# An antibody Fv against ferrous iron transport protein A

The starting design is an antibody Fv set against a loop and nearby helices of ferrous iron transport protein A from Pseudomonadaceae. All structures and binding outcomes here come from computation, not measurement.

Target sequence: MHDLQAQRRYRIAGYRPGIGAAFRQRLFSMGLLPGAELQVRRVAPLGDPVQVDTRQCSLVLRRRDLAFLQLTPQD

Starting design: VH: EVQLVESGGGLVQPGRSLTLSCGASGFTFSDSDMHWVRQAPGKGLEWVSGIYAYTNKAGYADSVKGRFIISRDNAKNSLYLHMRSLTAEDTALYYCAKDEYELGQEGLTLAYWGQGTLVTVSS VL: QSVLTQPPSVSAAPGQKVAISCSGSTSNTGIMAFSWYQQFPGTAPKLLLYDNNKRPSGIPDRFSGSKSGTSATLGITGLQTGDEAVYFCSTFDFDLSTLLFGGGTKLTVL

In silico complex, binder last:
């Protein structure tokens, strides 16, 4: 999580254990599901929150939300 | 039963230092973002400082940057505000406040507040 | 530096409705959702609305909110004398990582 960098793309490899069904469904509806890409657009100066883009939309997320995502950097 | 109890306020001369404390209970303190907010007599609310649990970084309002330091002791469930170089403009009731987080929330909220501790800076 | 501007006071009769505006001075105040706080004399502020229009448990649905660009509005219907308080808007300035409060609006119910 310390490695989230502005202007970088990430693929969601999966959800981490302990994620609840309701939250998983919310992430799915936002386009944040395994196999999808997100781009970190900006990180606030103190590291939280983070502005991300998906294919469907632009979102502001907390690092706590992102911690449930297994993220793989894309190049 | 979230409880926040501030202490350490008092009358202090300009140029002096003071440390405020906030004792917390009823929640997992180490997982919570915590803030100090002040209110000068008869005035509005001014955010002073916050400390973020996930990043362990601190932010400050311009009016206090370089003079105030926020810190936390997770073992004691305590939040501190170390105030240096105090001026009359720092006279205020200082609140300890807890950030509340709901998954997918798009803003920051201060859902729980203490009753405040009064700091008076006067010659 | 971003500021949130609110009218200093508003008033209306019991049973009526009011809207309290909150205007951000820069685009930074349009990035994050707004919260609203209610403060009675001699007491700590209380969270009234979060995420622009969501009510915590115990807040009646006659309190509502909206956001348009860099501005937010608190609506109160069916005014009661117990609604007399100061109302503050708040939002996070993303680029500065600072929390902002408006100057507060004193509601008088007469």
């Amino acid at each position: 999580m310390h490695d989230l960098q502005a202007q970088r793309r990430y693929r969601i490899a999966g959800y981490r254990p302990g994620i609840g069904a309701a939250f998983r469904q919310r992430l799915f509806s936002m386009g944040l599901l395994p196999g999808a890409e997100l781009q970190v657009r900006r990180v606030a100066p103190l590291g939280d929150p983070v502005q991300v883009d998906t294919r469907q939309c632009s979102l502001v997320l907390r690092r706590r939300d992102l911690a449930f995502l297994q993220l793989t950097p894309q190049d | 039963e979230v409880q926040l109890v501030e202490s350490g306020g008092g009358l202090v001369q300009p140029g002096r230092s003071l440390t405020l404390s906030c004792g917390a209970s009823g929640f997992t303190f180490s997982d919570s973002d915590m803030h100090w907010v002040r209110q000068a007599p008869g005035k509005g609310l001014e955010w002073v400082s916050g400390i973020y649990a996930y990043t362990n970084k601190a932010g400050y309002a311009d009016s206090v940057k370089g003079r105030f330091i926020i810190s936390r002791d997770n073992a004691k469930n305590s939040l501190y505000l170390h105030m240096r170089s105090l001026t009359a403009e720092d006279t205020a009731l200082y609140y300890c406040a807890k950030d509340e987080y709901e998954l997918g929330q798009e803003g920051l909220t201060l859902a729980y507040w203490g009753q405040g501790t009064l700091v008076t800076v006067s010659s | 530096q971003s500021v949130l501007t609110q009218p200093p006071s508003v008033s209306a009769a019991p049973g009526q409705k009011v809207a309290i505006s909150c205007s951000g001075s820069t685009s930074n105040t349009g990035i994050m959702a707004f919260s609203w706080y209610q403060q009675f004399p001699g007491t700590a502020p209380k969270l009234l609305l979060y995420d622009n229009n969501k009510r915590p448990s115990g807040i009646p649905d006659r309190f509502s909110g909206s956001k348009s660009g860099t501005s937010a509005t608190l609506g109160i219907t069916g005014l009661q004398t117990g609604d007399e308080a100061v109302y503050f808007c708040s939002t996070f300035d993303f680029d500065l990582s600072t929390l902002l409060f408006g100057g507060g609006t004193k509601l008088t119910v007469l």

Numbering runs sequentially along each chain, not by an antibody convention. Heavy-chain CDR-H2 and light-chain CDR-L3 meet the target loop from A44 to P49. Heavy-chain CDR-H3 lies against target R62, R64 and D65 and reaches F23 and F68. Each candidate is made from, and compared with, the current lead, the best design so far.

## The light-chain contact and the arginine cluster

The light-chain I31A and F94L variant shows poorer predicted binding. F94 spreads across target R42, V43, A44, P49, V50 and Q51, whereas leucine retains only R42, P49 and Q51. Position 31 is peripheral either way, so the lost ring is the likelier cause, though the pairing prevents certainty.

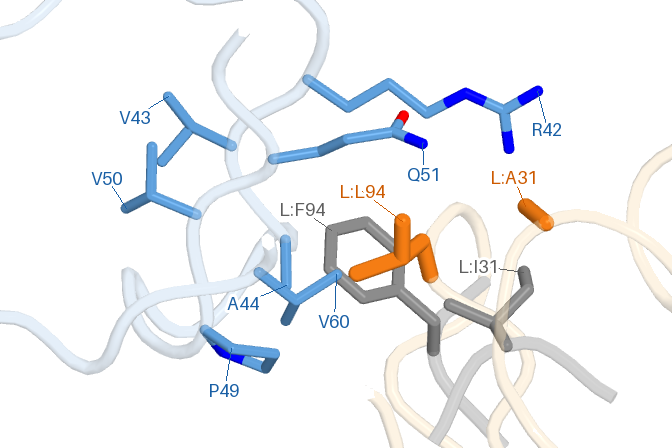
Light-chain F94L and I31A near target R42, P49 and Q51, with old side chains gray, new ones orange and target residues blue. In every panel, a dashed line is a polar contact in that particular model; the description keeps to bonds found in a majority of the models.

Heavy-chain L108I probably makes no difference to binding. Both isomers only graze target R62, so moving the side chain's branch changes little.

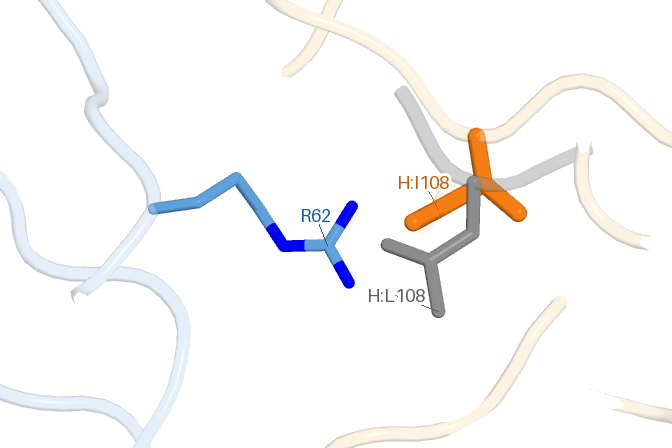
Heavy-chain L108I beside target R62.

The heavy-chain Y54D change is predicted to help binding. Tyrosine rests against target M1 and R63; aspartate gives up M1 but forms a salt bridge with R63, plausibly a better match for this positive patch. Nearby, heavy-chain Y52 gains hydrogen bonds to target D48. This candidate becomes the current lead.

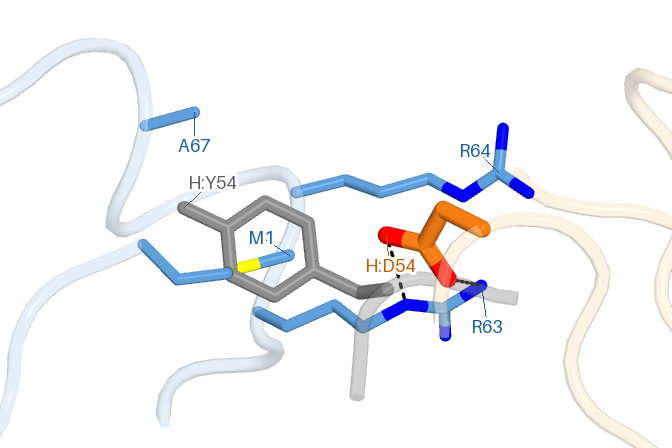
Heavy-chain Y54D with target M1, R63 and R64.

## CDR-H3 and the target helices

Grafting heavy-chain L103P and light-chain T29I onto the current lead loosens its predicted grip. Proline keeps leucine's contact with target F23, loses F68 and adds a backbone hydrogen bond to R26. Position 29 has no lasting target contact in either form, although light-chain F94 slips off target V43 and A44.

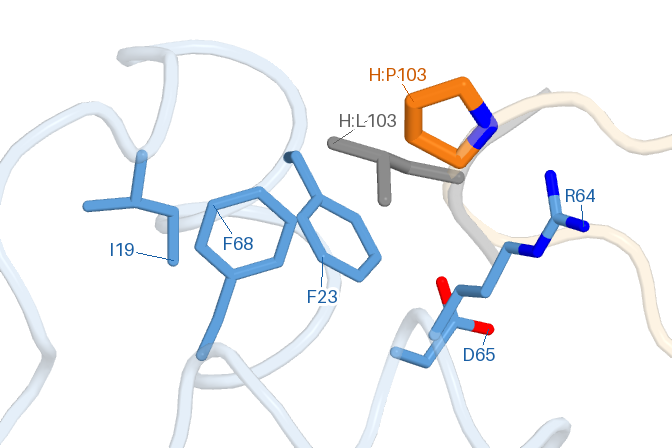
Heavy-chain L103P with target F23 and F68.

For heavy-chain L103P with light-chain L96T, the verdict is improved predicted binding. Proline again keeps target F23 without F68, and threonine brushes target P45, which leucine does not. These modest contacts hardly explain the gain, but the opposite results with L103P suggest that its partner mutation matters. Both mutations enter the current lead.

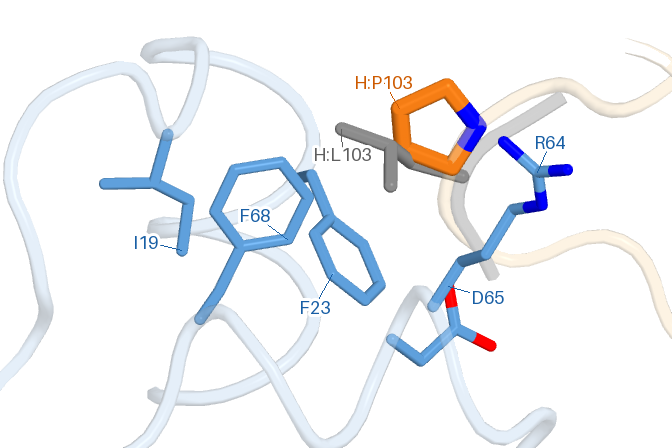
Heavy-chain L103P near target F23, D65 and F68.

The heavy-chain Y52K and G104R variant shows far poorer predicted binding. Y52 lies against target L46, D48 and R63 and hydrogen-bonds to D48. Lysine forms a salt bridge with D48 but loses that packing and brings positive charge near target R62. Arginine at 104 loses glycine's backbone hydrogen bonds to target R26 and D65. Either mutation could be responsible.

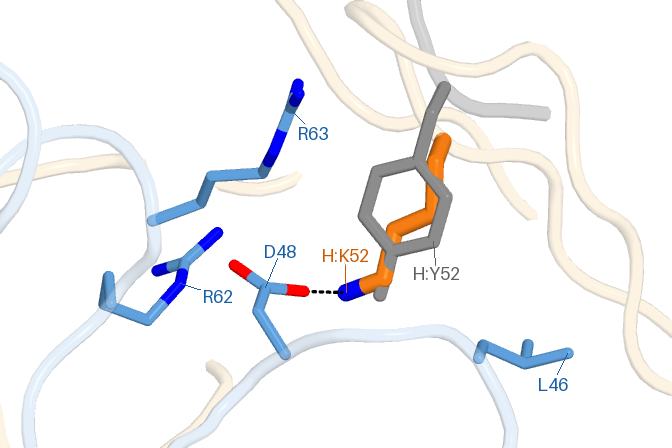
Heavy-chain Y52K among target L46, D48, R62 and R63.

Heavy-chain G107V probably leaves binding as it is. Glycine and valine both merely skim target R62, and the loss of the salt bridge from heavy-chain E106 to target R26 carries no evident cost.

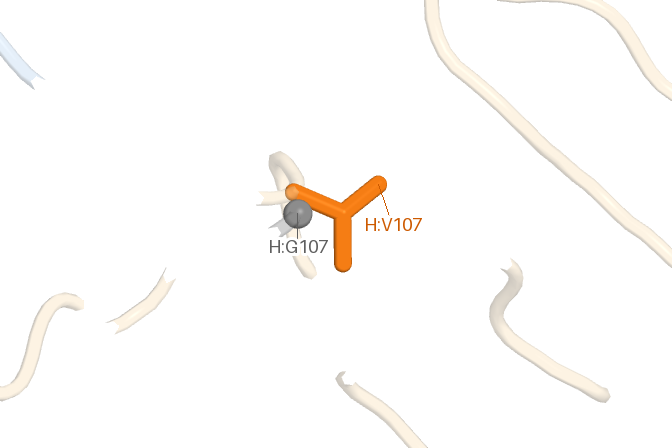
Heavy-chain G107V, with no target residue near enough to be drawn.

## Around target D48 and P49

The combined heavy-chain A58Y and light-chain M32G change is predicted to hurt binding severely. Position 58 stays at the fringe of target L46, while glycine removes methionine's contact with target P49. Heavy-chain Y52 and Y101 also lose hydrogen bonds to the target. Uncovering P49 is a plausible cause, but is not tested alone.

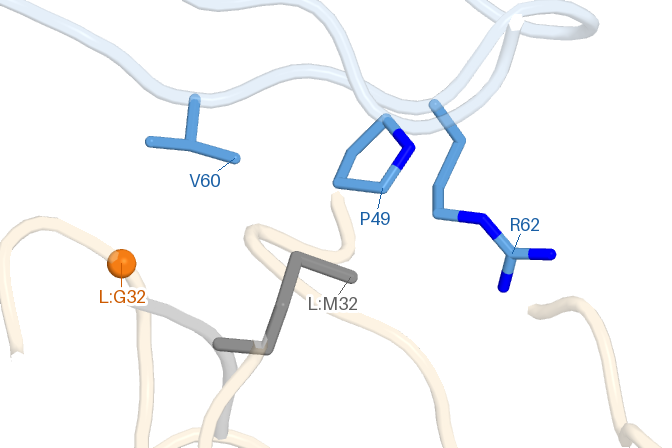
Light-chain M32G with target P49, V60 and R62.

Adding heavy-chain Y101R and light-chain F94Y to the current lead greatly loosens its modelled grip. Y101 lies against target R64 and D65 and hydrogen-bonds to D65; arginine abandons these contacts and sits by the like-charged R62. Tyrosine at 94 gains hydrogen bonds to the target backbone but no longer packs against V50 or Q51. The new bonds evidently cannot rescue the pair.

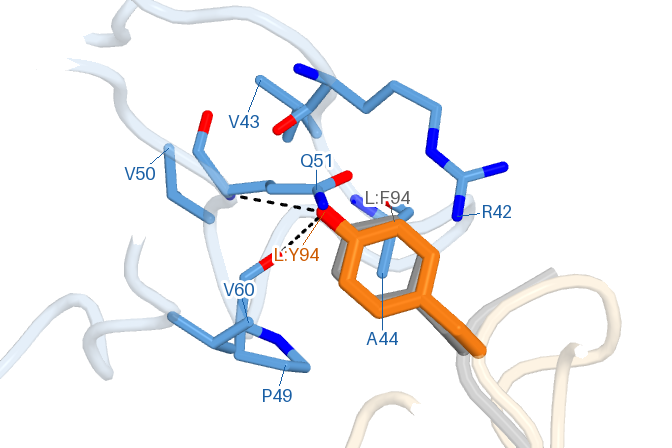
Light-chain F94Y along target R42, A44, P49 and Q51.

The result for heavy-chain D33Y with A58S is improved predicted binding. Position 33 trades salt bridges to target R63 and R64 for packing and a hydrogen bond with D48, while heavy-chain Y52 loses its hydrogen bonds there. Position 58 remains marginal, and heavy-chain T55 regains its hydrogen bond to the target L46 backbone. A neutral donor may suit the acidic D48, though neither mutation is isolated. Both join the current lead.

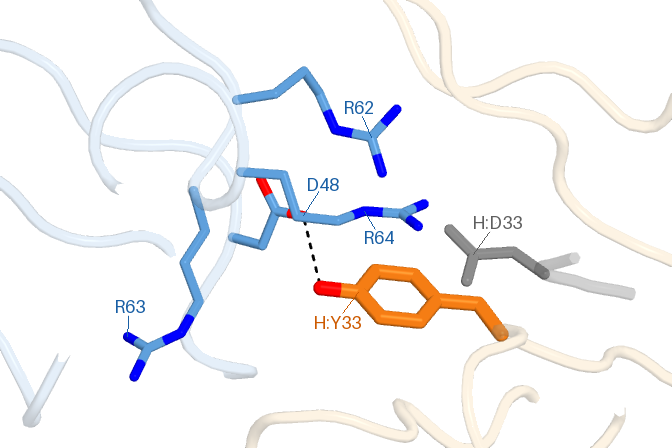
Heavy-chain D33Y with target D48, R62, R63 and R64.

## The heavy-chain tyrosines and their neighbors

The heavy-chain Y52S and Y101R variant shows much poorer predicted binding. Serine scarcely reaches target L46 and leaves D48, both of which tyrosine covers. Arginine again loses the hydrogen bonds to target D65, this time settling beside the positive R64. Lost aromatic surface and charge repulsion probably both contribute.

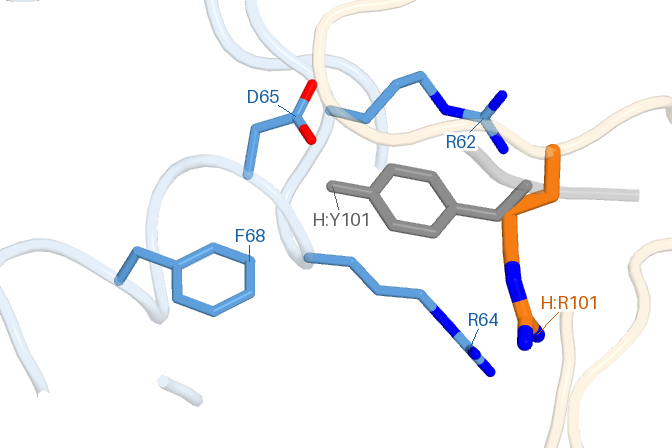
Heavy-chain Y101R with target R62, R64 and D65.

Heavy-chain D99E with light-chain T96L probably impairs binding. Glutamate preserves aspartate's salt bridge to target R62, while the return to leucine removes a faint contact with target P45. The result fits a preference for threonine at 96, but the longer acid could also be at fault; the contacts do not decide it.

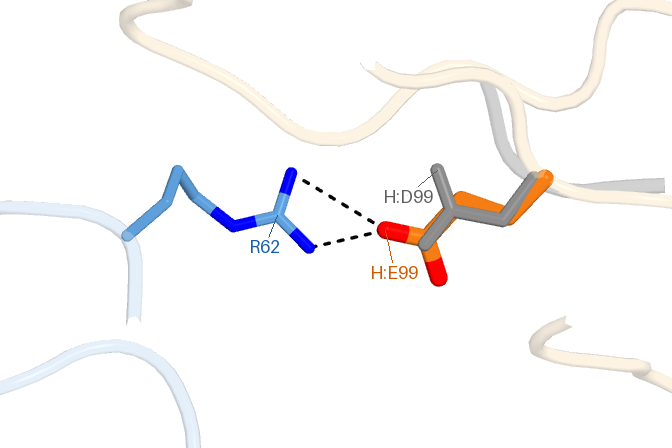
Heavy-chain D99E beside target R62.

The heavy-chain Y52M and light-chain T96S change is predicted to hurt binding badly. Methionine keeps tyrosine's contact with target L46 but not D48, and serine falls away from P45. Heavy-chain T55 also loses its hold on target L46 and G47, suggesting that the ring at 52 helps seat CDR-H2.

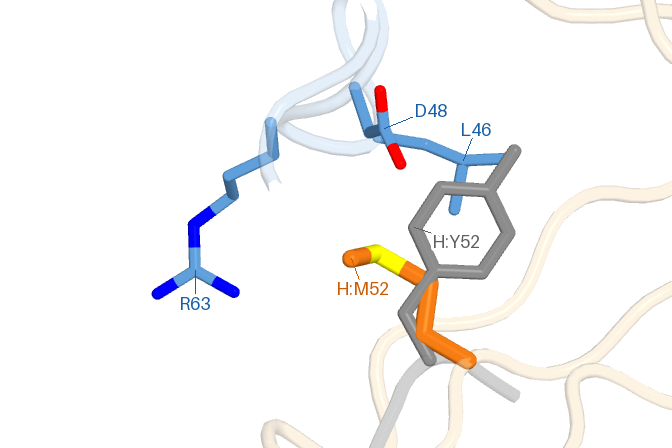
Heavy-chain Y52M with target L46, D48 and R63.

## The target loop and the interface rim

Grafting light-chain S97L onto the current lead sharply loosens its predicted grip. Serine fits against target P45 and L46 and hydrogen-bonds to the L46 backbone; leucine keeps only P45. Heavy-chain Y33 also loses its hydrogen bond to target D48. With no second mutation involved, this argues for a small polar side chain here.

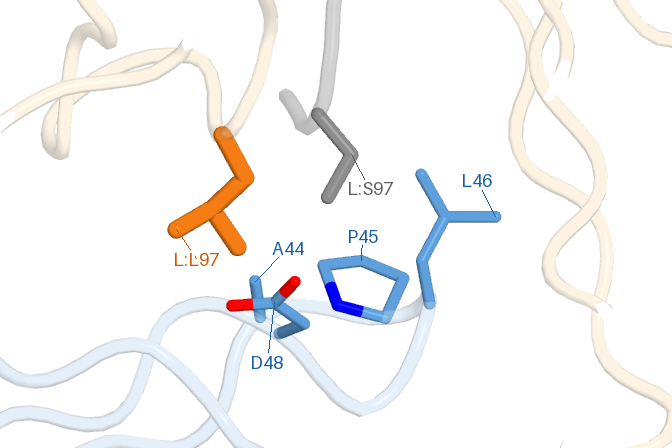
Light-chain S97L with target P45, L46 and D48.

For light-chain F92L, predicted binding is essentially unaffected. Leucine covers target P49 as phenylalanine does, so this contact apparently does not require a ring.

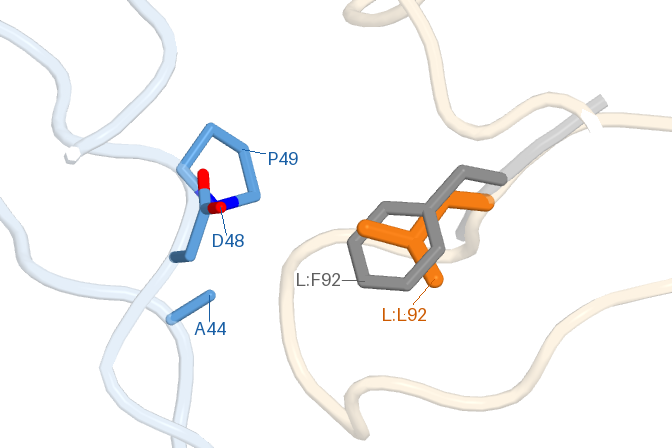
Light-chain F92L with target A44, D48 and P49.

The heavy-chain G107H variant shows about the same predicted binding. Histidine only grazes target R62, losing the backbone hydrogen bond that glycine makes in the current lead, and heavy-chain D54 shifts its salt bridge from target R63 to R64. As with valine, position 107 appears permissive.

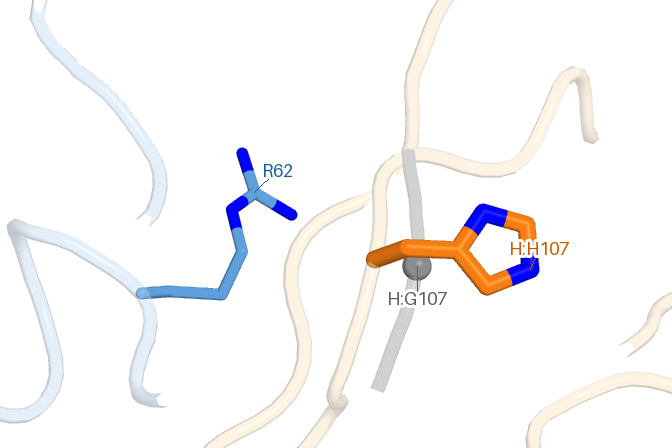
Heavy-chain G107H beside target R62.

Heavy-chain Y52W with T55H probably impairs binding. Tryptophan still covers target L46 and D48 and adds a hydrogen bond to D48, but heavy-chain Y33 loses its contacts there, perhaps through crowding. Histidine keeps threonine's bond to the target L46 backbone while losing contact with G47.

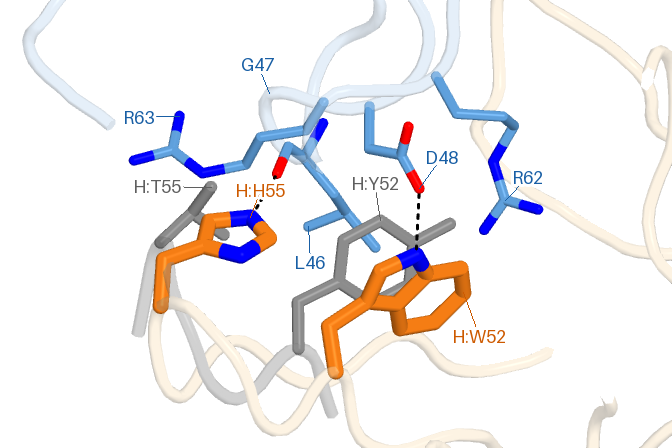
Heavy-chain T55H and Y52W with target L46, G47, D48 and R63.

The heavy-chain E106S and light-chain M32Y change is predicted to hurt binding. Serine loses the salt bridge to target R26, whereas tyrosine retains methionine's contacts with target P49 and V60. That bridge also vanishes with G107V at no evident cost, so the contacts leave the cause open.

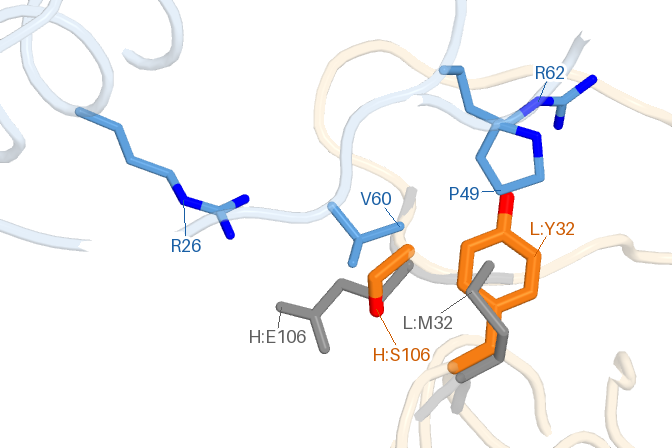
Light-chain M32Y and heavy-chain E106S with target R26, P49, V60 and R62.

## What the target asks of a binder

The best design overall carries heavy-chain D33Y, Y54D, A58S and L103P and light-chain L96T. Its predicted binding is far better than that of the starting design, and its interface is modelled with moderate confidence.

Final design: VH: EVQLVESGGGLVQPGRSLTLSCGASGFTFSDSYMHWVRQAPGKGLEWVSGIYADTNKSGYADSVKGRFIISRDNAKNSLYLHMRSLTAEDTALYYCAKDEYEPGQEGLTLAYWGQGTLVTVSS VL: QSVLTQPPSVSAAPGQKVAISCSGSTSNTGIMAFSWYQQFPGTAPKLLLYDNNKRPSGIPDRFSGSKSGTSATLGITGLQTGDEAVYFCSTFDFDTSTLLFGGGTKLTVL

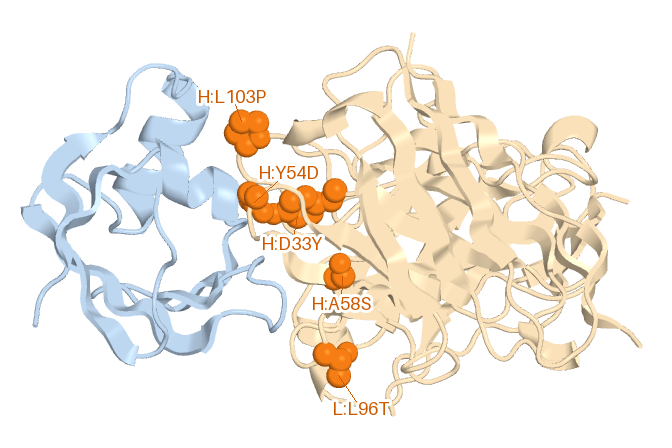
The final complex, with the target pale blue, the binder pale orange and side chains that differ from the start as orange spheres.

On the target loop, the predictions favor aromatic cover and well-placed hydrogen bonds: heavy-chain Y33 and Y52 around target L46 and D48, light-chain F94 across the stretch from R42 to Q51, and light-chain M32 on P49. Small hydroxyl side chains at light-chain 97 and heavy-chain 55 bond to the target L46 backbone.

At the arginine cluster, they favor aspartates at heavy-chain 54 and 99, facing target R63 and R62, with heavy-chain Y101 and the G104 backbone engaging target D65. Heavy-chain 107 and 108 and light-chain 92 tolerate the replacements tried.

The predictions weigh against positive charge near the target's arginines, losing the ring at heavy-chain 52, and a bulky nonpolar residue at light-chain 97. Only Y54D and the preference for light-chain S97 are established by single mutations; the other preferences are inferred from paired changes and modelled contacts.